# Mutations at the interface between a helical minibinder and a bacterial helix-turn-helix protein

The target is a helix-turn-helix domain-containing protein from *Oenococcus oeni*; the sequence shown may be one domain of it. Proteins with this fold commonly bind DNA.

Target sequence: MNSLSETVISNIKKALKENNMSQAELGRRIHAARSTVTHWLDGTNGIRQDKLEEIAKVLHRDISWFFIDENEKHIKQQKLNHNQILLAMSLDSDATKEEVDEAIRYVKYMHAKRLESNEHTGEN

The site combines the target's N-terminal segment (Met1 to Val8), a patch around Gln49, Leu52 and Phe67, and a stretch from His82 through Ala95. A long helical face from Glu99 to Asn118 completes it. Nonpolar side chains dominate, with charged residues such as Asp101, Lys108 and Arg114 among them.

The binder is an 87-residue minibinder whose helices 2, 3 and 4 supply the contacts.

Starting design: SFRERLERKAAAAERLSEREARRAVEEILQEIGEGNPSWSEIVLGFEVVARFYYALYLKTRGTAAGEFYLRKALFFREIARRLAADQ

Predicted complex (target, then binder):
């Protein structure tokens, strides 16, 4: 598992390629010097939240997309089952009231299903 | 037991590298989703996850990664709080 910063950098490079946009053009669109963009993408400097928001807008991506490792996206898609939905939420959720409500409903549902199964087998 | 594993992970939270902390979070969430933990273990699990994300936030303040970790810490803390209230 790469660091989150390494993941963000990798995803920016991927989105640049998919948009046929150079690092220089990115810098021009978000009003950052080329050297600033270079040092973000070589890992020298951390990227501030407001700058990542600008980058996401220019590259036509939801900002959450930048935090998900490409390898994890494939593994997540292949491994997702009813019992792994909460794990998937940890990779992609915001802390909104709606998202919290949904996670709680899922946890309650999952726990209740487990209690029903345990009644037949005598397991906890 | 899962409770004992959670307590050990919580004790180490501030000492772990980012990679180790993210792996620990993934393991906790997998156990909640795929194991058969008690209700109190589920609540503790989310509390420990929130603690891990908050520790990561403190190490990464001022960056987009830090803001991501803070949002996750708040998300899991609120889940734990509401589930605990339902006991």
């Amino acid at each position: 598992m790469n660091s989150l910063s390494e993941t963000v950098i990798s995803n920016i490079k991927k989105a640049l390629k998919e948009n046929n946009m150079s690092q220089a053009e990115l810098g021009r669109r978000i009003h950052a010097a080329r050297s600033t963009v270079t040092h973000w993408l070589d890992g020298t400097n951390g990227i501030r939240q407001d700058k990542l928001e600008e980058i996401a807008k220019v590259l036509h991506r939801d900002i959450s997309w930048f935090f998900i490792d490409e390898n994890e996206k494939h593994i997540k898609q292949q491994k997702l089952n009813h019992n792994q939905i909460l794990l998937a939420m940890s990779l992609d959720s915001d802390a909104t009231k709606e998202e919290v409500d949904e996670a709680i409903r899922y946890v309650k549902y999952m726990h209740a299903k487990r209690l029903e199964s345990n009644e037949h087998t005598g397991e906890n | 037991s899962f409770r004992e594993r959670l307590e050990r992970k919580a004790a180490a939270a501030e000492r772990l590298s980012e990679r180790e902390a993210r792996r620990a979070v993934e393991e906790i969430l997998q156990e909640i989703g795929e194991g058969n933990p008690s209700w109190s273990e589920i609540v503790l699990g989310f509390e420990v996850v929130a603690r891990f994300y908050y520790a990561l936030y403190l190490k990464t303040r001022g960056t987009a990664a830090g803001e991501f970790y803070l949002r996750k810490a708040l998300f899991f803390r609120e889940i734990a709080r509401r589930l605990a209230a339902d006991q």

The structures and binding effects described here are plausible, but all are computed predictions, not measurements. Each candidate is compared with the current lead, the best design up to that point.

## Helix 2 and the start of helix 4

The first candidate carries E26M, L29N and A65V. In the starting design, the binder's Glu26 and Leu29 on helix 2 both pack on the target's Leu87, while Ala65 on helix 4 packs on Leu4. With these mutations, the binder is predicted to hold the target about as firmly, so the starting design remains the lead. Met26 now reaches Met1 as well as Leu87, Asn29 only grazes Asn83, and Val65 stays on Leu4. Nonpolar contact gained at position 26 may offset what is lost at 29.

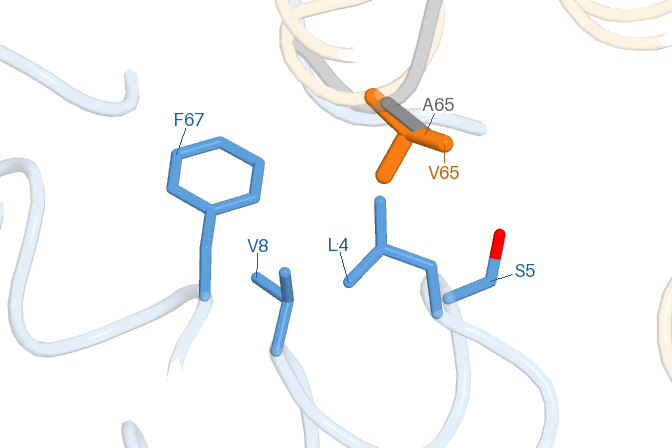
A65V with target residues Leu4, Ser5, Val8 and Phe67; the old side chain is gray, the new one orange and the target's residues blue. The close-ups each come from a single predicted structure, whose polar contacts are dashed; the text goes by what most predictions agree on, which may be fewer bonds.

The next candidate combines R23M and G33N. Arg23 makes only slight contact with the target's Met1. Gly33, near the end of helix 2, has no side chain to offer, but its backbone hydrogen-bonds to Arg114. R23M with G33N yields a binder that, compared to the current lead, is predicted to grip the target more firmly, and it becomes the new lead. Asn33 keeps the backbone bond, packs on Asn83 and Tyr106, and adds side-chain hydrogen bonds to Tyr106 and to the backbone of Asn83. Met23 still touches Met1 only lightly, so the polar side chain at 33 is the likelier source of the gain, though the two are not separated.

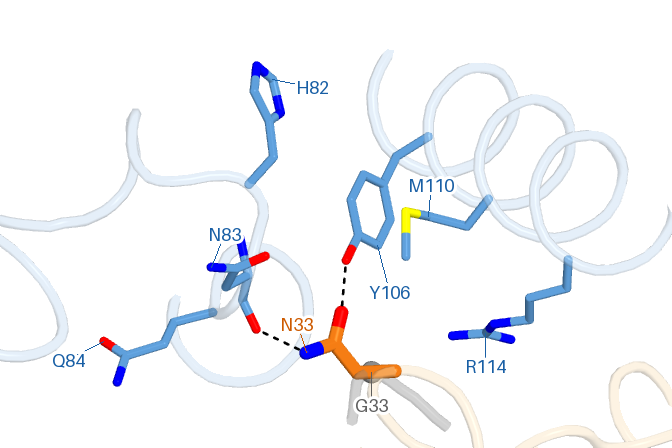
G33N with target residues Asn83, Tyr106 and Arg114.

A65V returns, now paired with F68Y. Ala65 packs on Leu4; Phe68 lies against Leu4, Phe67, Asp92 and Ser93. Relative to the current lead, the pair seems to favor complex formation in the model, and it is carried forward. Val65 covers Ser5 as well as Leu4, while Tyr68 keeps Leu4 and Phe67 but leaves Asp92 and Ser93. Several helix 2 contacts also disappear, so the contact list does not fully explain the gain. The larger nonpolar side chain at 65 may contribute.

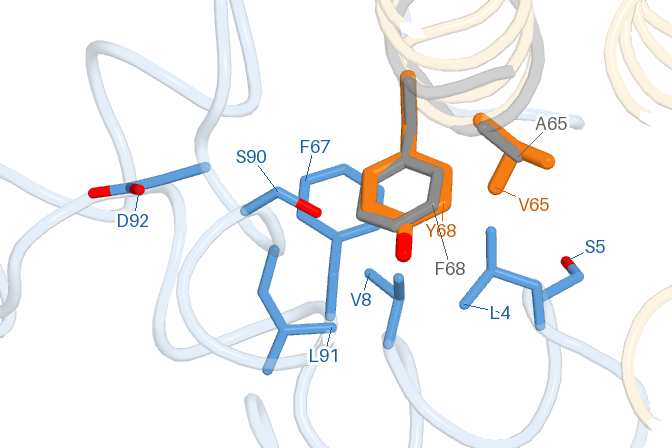
F68Y and A65V with target residues Leu4, Ser5 and Phe67.

## The Asn83 corner and the Val100 face

I32L and N33G come next. Ile32 and Asn33 each make a backbone hydrogen bond to the target's Arg114, and Asn33 also packs on Asn83. With both mutations in place, the binder is predicted to underperform the current lead, which stands. Both backbone bonds survive, but Gly33 no longer packs on Asn83. Losing a polar side chain there is a plausible cause, although I32L could also contribute.

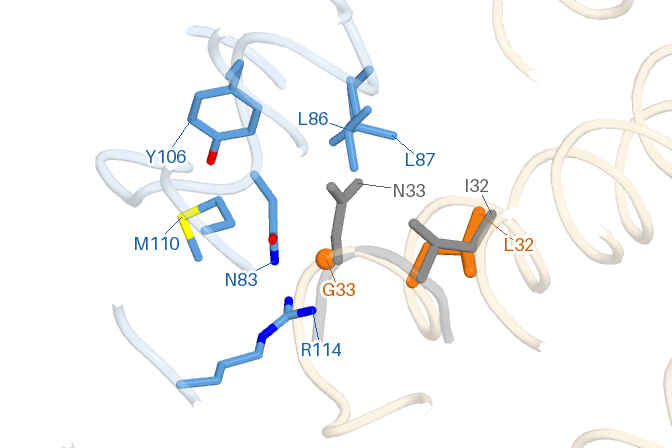
N33G and I32L with target residues Asn83, Leu86 and Arg114.

Another candidate joins N33A, E78R and I79L. Besides the contacts of Asn33, it alters Glu78, which packs on Val100, and Ile79, which packs on Ala103. This variant is expected to lose much of its affinity for the target, and the lead is kept. Ala33 still packs on Asn83 and adds Leu86, Arg78 trades Val100 for a hydrogen bond to the backbone of Ala95, and Leu79 touches Ala103 and Ile104. These contacts do not account for so large a drop.

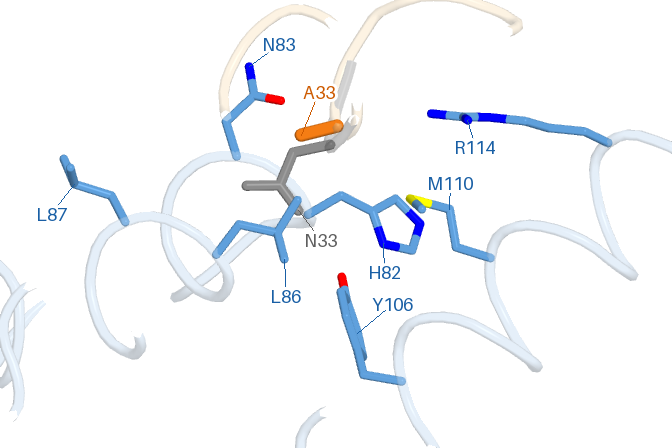
N33A with target residues Asn83, Leu86 and Arg114.

## Around the target's N-terminus

K9F and M23R are tried together. Lys9 on helix 1 has no steady contact with the target, and Met23 only brushes Met1. The variant shows essentially unchanged binding in the prediction, and the lead is retained. Neither Phe9 nor Arg23 gains a steady contact, which fits two positions at the margin of the interface.

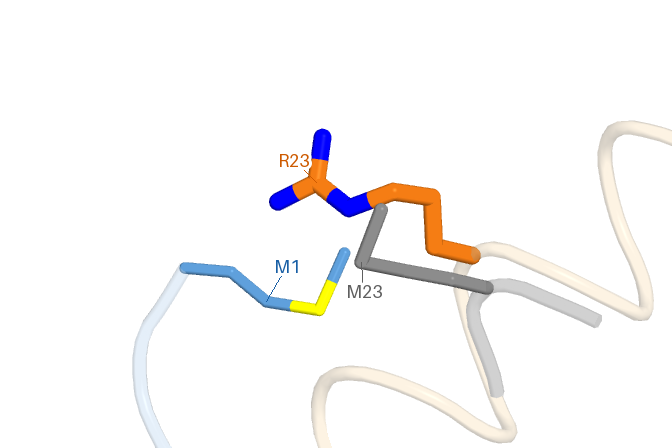
M23R with target residue Met1.

E18K is paired with L74I. Glu18 packs on the target's Ser3 and hydrogen-bonds to the backbone of Leu4, whereas Leu74 lightly touches Ala95. With these mutations, the binder is predicted to hold the target far less firmly, and the lead does not change. Lys18 loses both of its contacts and Ile74 makes none that lasts. Reversing the charge at 18 probably costs the polar link to the N-terminus.

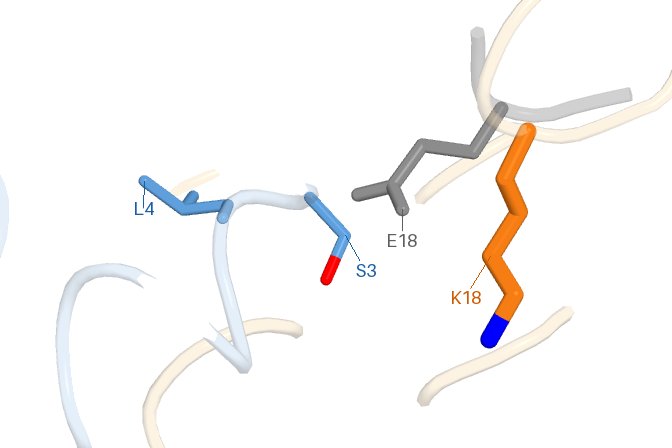
E18K with target residues Ser3 and Leu4.

## Across helices 2, 3 and 4

E26D, I42L and L83G touch three helices. Glu26 barely meets Met1, Ile42 packs on His111, and Leu83 packs on Ile104 and Val107. The triple change yields a binder that, compared to the current lead, is predicted to grip the target much less firmly; it is dropped. The model gives no reliable placement, so new contacts cannot be read. Removing the whole nonpolar side chain at 83 is the most drastic of the changes and a likely contributor.

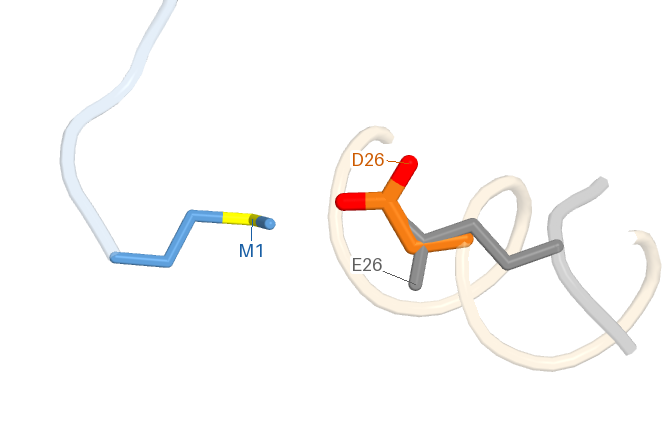
E26D with target residue Met1.

E18A is combined with R71A. Glu18 has the N-terminal contacts already described, and Arg71 packs on Ser93 and forms a salt bridge with Asp94. Relative to the current lead, the pair seems to strongly disfavor complex formation in the model, and the lead stays. The pose is again too uncertain to interpret. Alanine can supply neither the hydrogen bond at 18 nor the charge at 71, so both losses may matter.

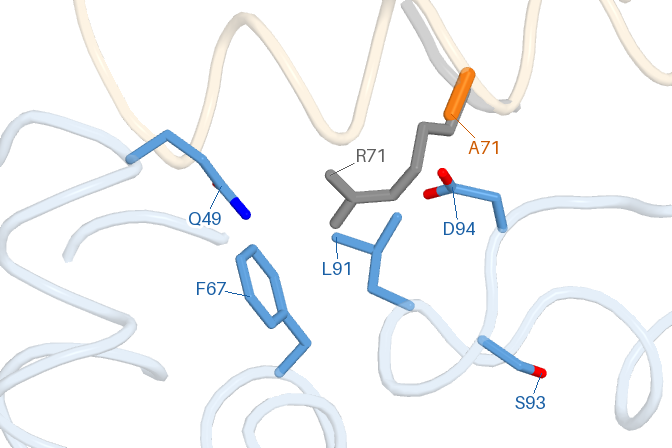
R71A with target residues Ser93 and Asp94.

I32G, I42L and R82A follow as a set. Ile32 bonds through its backbone to Arg114, Ile42 packs on His111, and Arg82 packs on Ile104 and pairs with Asp101 in a salt bridge. With all three in place, the binder is predicted to underperform the current lead by a wide margin, so it is set aside. Gly32 and Leu42 barely touch their former partners, and Ala82 keeps Ile104 but not the salt bridge. The lost charge pair is one probable cost among several.

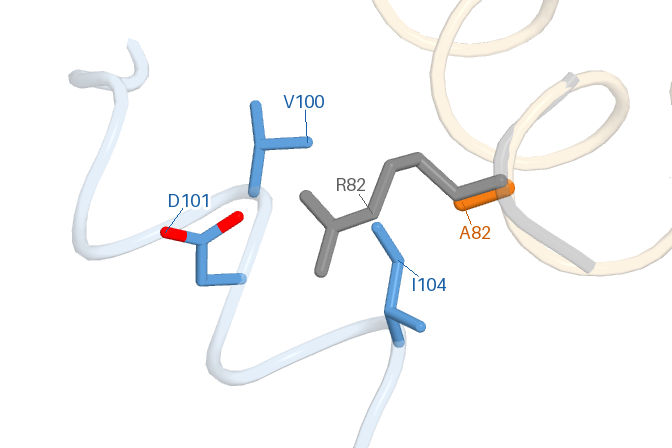
R82A with target residues Val100, Asp101 and Ile104.

E78F and D86Y change two acidic residues on helix 4. Glu78 packs on Val100; Asp86 packs on Lys108 and forms a salt bridge with it. This variant is expected to lose a great deal of affinity for the target, and the lead holds. No dependable pose emerges. Tyrosine cannot replace the negative charge facing Lys108, which may explain part of the loss.

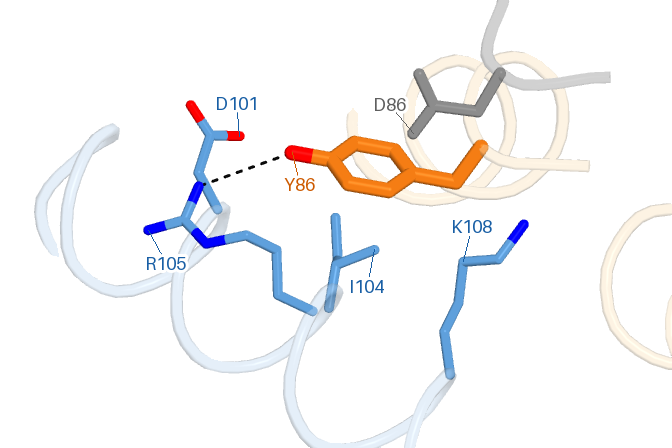
D86Y with target residues Asp101, Ile104 and Lys108.

## Helix 2 beside Met1 to Ser5

R22N, E26V and L74Y form the next candidate. Arg22 packs on Met1 and hydrogen-bonds to the backbone of Asn2, while Glu26 and Leu74 make only faint contact with Met1 and Ala95. The variant shows better binding in the prediction and becomes the current lead. Asn22 hydrogen-bonds to the backbone of Leu4, Val26 grazes Leu87, and Tyr74 has no steady contact. Glu18, itself unchanged, now hydrogen-bonds to Ser3 and Ser5. A shorter, uncharged side chain at 22 may suit this polar cluster better, but the three mutations are not tested apart.

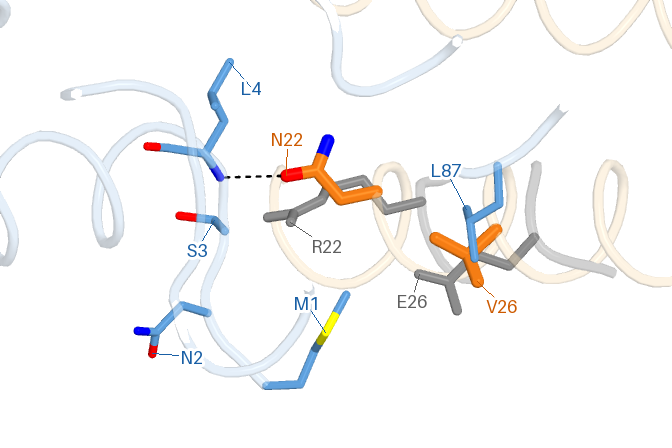
R22N and E26V with target residues Met1, Asn2, Leu4 and Leu87.

## The Leu4 and Phe67 patch and its neighbors

G62A, Y68P and L83G are introduced together. Gly62 scarcely touches Arg48, Tyr68 packs on Leu4 and Phe67, and Leu83 covers Ile104 and Val107. With these mutations, the binder is predicted to hold the target far less firmly, leaving the lead in place. Pro68 keeps only Phe67 and Gly83 merely grazes Ile104. Lost nonpolar contact at both sites is a reasonable explanation, and proline can also disturb a helix.

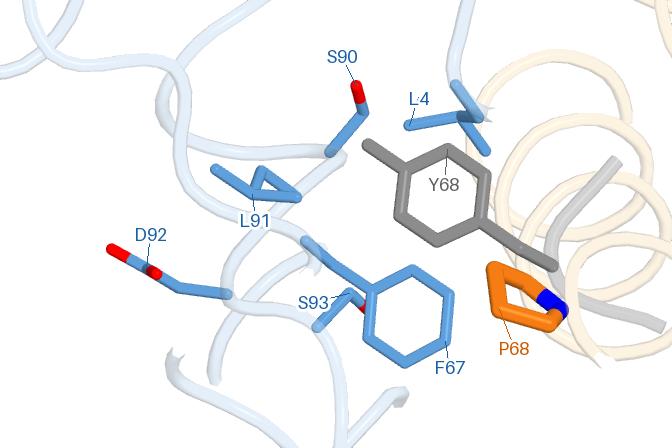
Y68P with target residues Leu4 and Phe67.

N33A recurs, this time with A64P. Asn33 packs on Asn83, hydrogen-bonds to Tyr106 and keeps its backbone bond to Arg114. Ala64 packs on Gln49 and Leu52 and shares a backbone-to-backbone hydrogen bond with Ile47. The pair yields a binder that, compared to the current lead, is predicted to grip the target much less firmly, and it is not adopted. The pose is unreliable. Proline lacks the backbone N-H of other residues, so A64P may disrupt local bonding, while alanine at 33 removes a polar group.

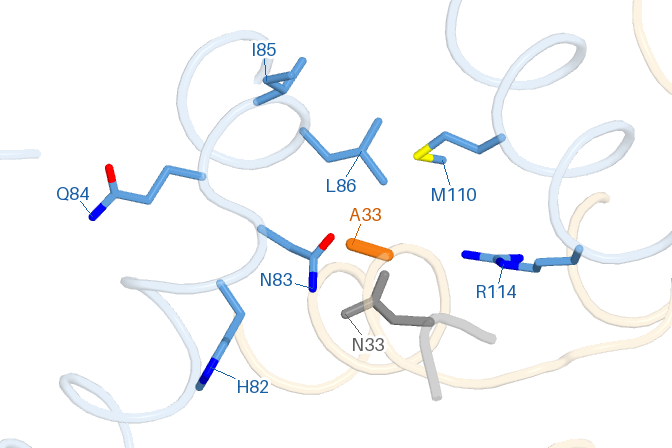
N33A with target residues Asn83, Leu86 and Arg114.

Y68I and E78S are the next mutations, altering Tyr68 on Leu4 and Phe67 and Glu78 on Val100. Relative to the current lead, they seem to strongly disfavor complex formation in the model, so the lead is unchanged. Ile68 still packs on both partners, but Ser78 barely reaches Val100, and hydrogen bonds from Glu18 to Ser3 and from Asn22 to Leu4 vanish. Loss of the aromatic ring at 68 may matter even though its contacts persist.

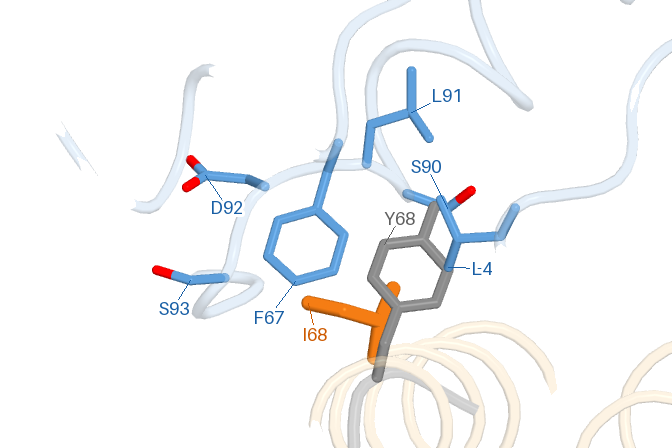
Y68I with target residues Leu4 and Phe67.

## The His111 side and the Ser90 to Val100 stretch

W39S and F46W alter helix 3. Trp39 packs on Val107 and His111, and Phe46 on Leu86 and Val107. With both in place, the binder is predicted to underperform the current lead heavily, and it goes no further. Ser39 hydrogen-bonds to His111 but no longer packs there, and Trp46 retains only Leu86. One small polar bond probably does not repay the lost aromatic surface.

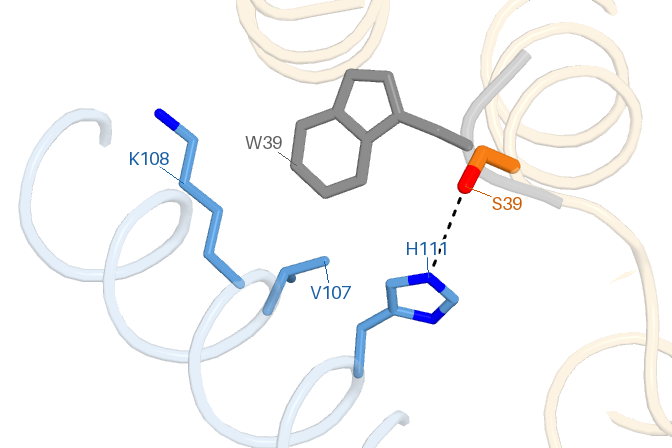
W39S with target residues Val107, Lys108 and His111.

Y69S and F75H alter helix 4. Tyr69 packs on Leu4, and Phe75 on Ala95, Glu99 and Val100. This variant is expected to lose affinity for the target by a large margin, so the lead persists. Ser69 barely touches Leu4, while His75 gives up its packing for a hydrogen bond to the backbone of Ser90. Both replacements are more polar, a poor match for the nonpolar partners they leave.

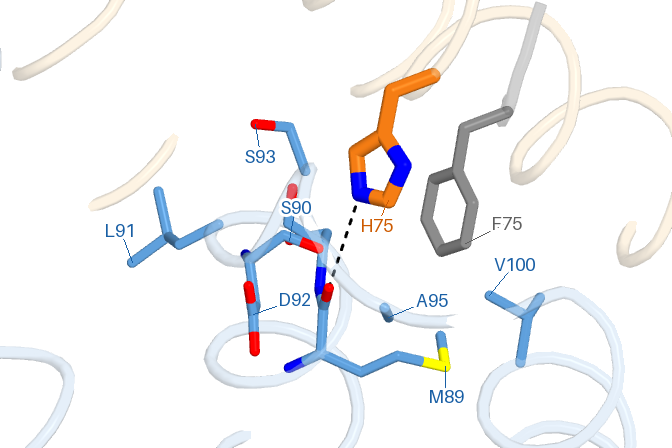
F75H with target residues Ser90, Ala95 and Val100.

## Charged residues at the rim

E67R and D86E are paired. Glu67 barely meets Gln49, and Asp86 forms the salt bridge with Lys108. The variant shows about the same binding in the prediction, and the lead is kept. Arg67 packs on Gln49, and Glu86 preserves the salt bridge, as expected when the negative charge is conserved.

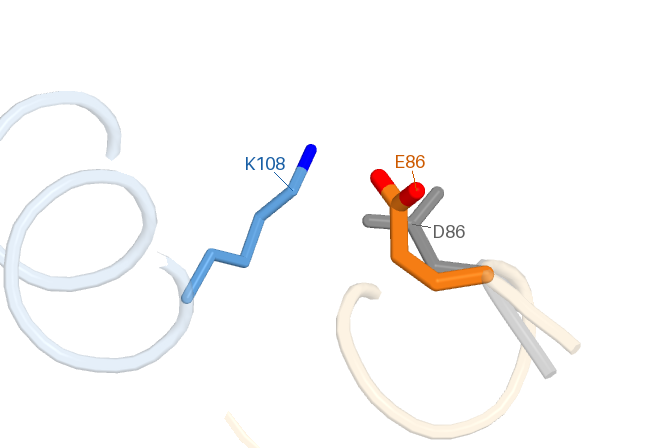
D86E with target residue Lys108.

N33A, E34D and V65D are combined. Asn33 has its contacts with Asn83, Tyr106 and Arg114; Glu34 just touches Arg114; Val65 packs on Leu4. With these mutations, the binder is predicted to hold the target far less firmly, and the lead remains. No trustworthy pose is available. Placing a charge at 65 against nonpolar Leu4 is a likely penalty, alongside the lost amide at 33.

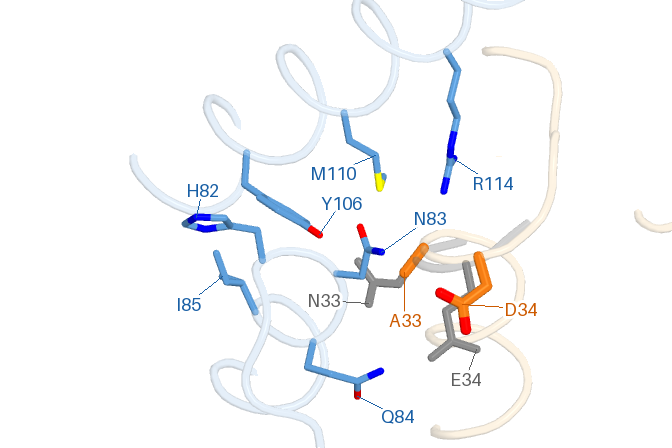
N33A and E34D, laid onto the earlier design's pose, with target residues Asn83, Tyr106 and Arg114.

## The resulting complex

The best design overall is the lead established by R22N, E26V and L74Y, which also carries R23M, G33N, A65V and F68Y. It is predicted to bind far better than the starting design.

Final design: SFRERLERKAAAAERLSEREANMAVVEILQEINEGNPSWSEIVLGFEVVARFYYALYLKTRGTAVGEYYLRKAYFFREIARRLAADQ

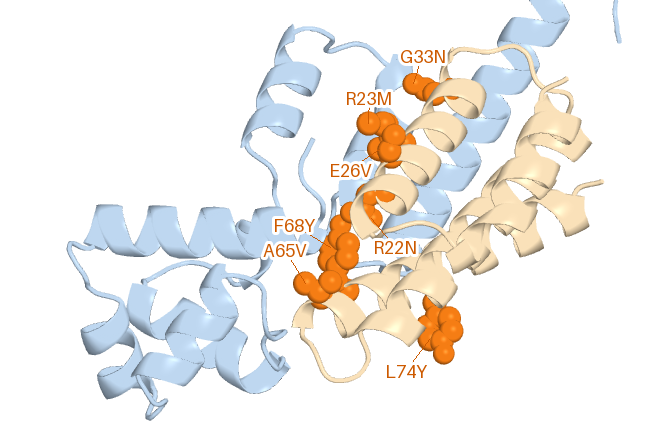
The whole final complex, with the target pale blue, the binder pale orange and the side chains that differ from the start shown as orange spheres.

## What this target wants from a binder

The predictions favor a binder that meets the target's N-terminus with polar side chains: Glu18 near Ser3 to Ser5, and Asn22 at the backbone of Leu4. Both replacements of Glu18, by lysine and by alanine, accompany large losses. At 33, asparagine is favored near Asn83 and Tyr106; every candidate that replaces it with glycine or alanine ranks lower, though always alongside other mutations.

On helix 4, valine at 65 and an aromatic residue at 68 suit Leu4 and Phe67, and aspartate, proline or isoleucine there appear only in candidates that fare far worse. Phe75 and Leu83 should stay large and nonpolar against Val100, Ile104 and Val107, as should Trp39 and Phe46 on helix 3. Arg82 is best kept opposite Asp101, and an acidic residue, aspartate or glutamate, opposite Lys108 at 86. Glu78 also looks worth keeping, although its contacts do not show why.

Positions 9, 23 and 67 appear more tolerant. The changes to avoid are glycine at 83, proline within helix 4, and lost or reversed charge where a salt bridge exists. Because nearly all of these mutations are tested in combination, each lesson is a well-supported guess about a position, not an isolated effect.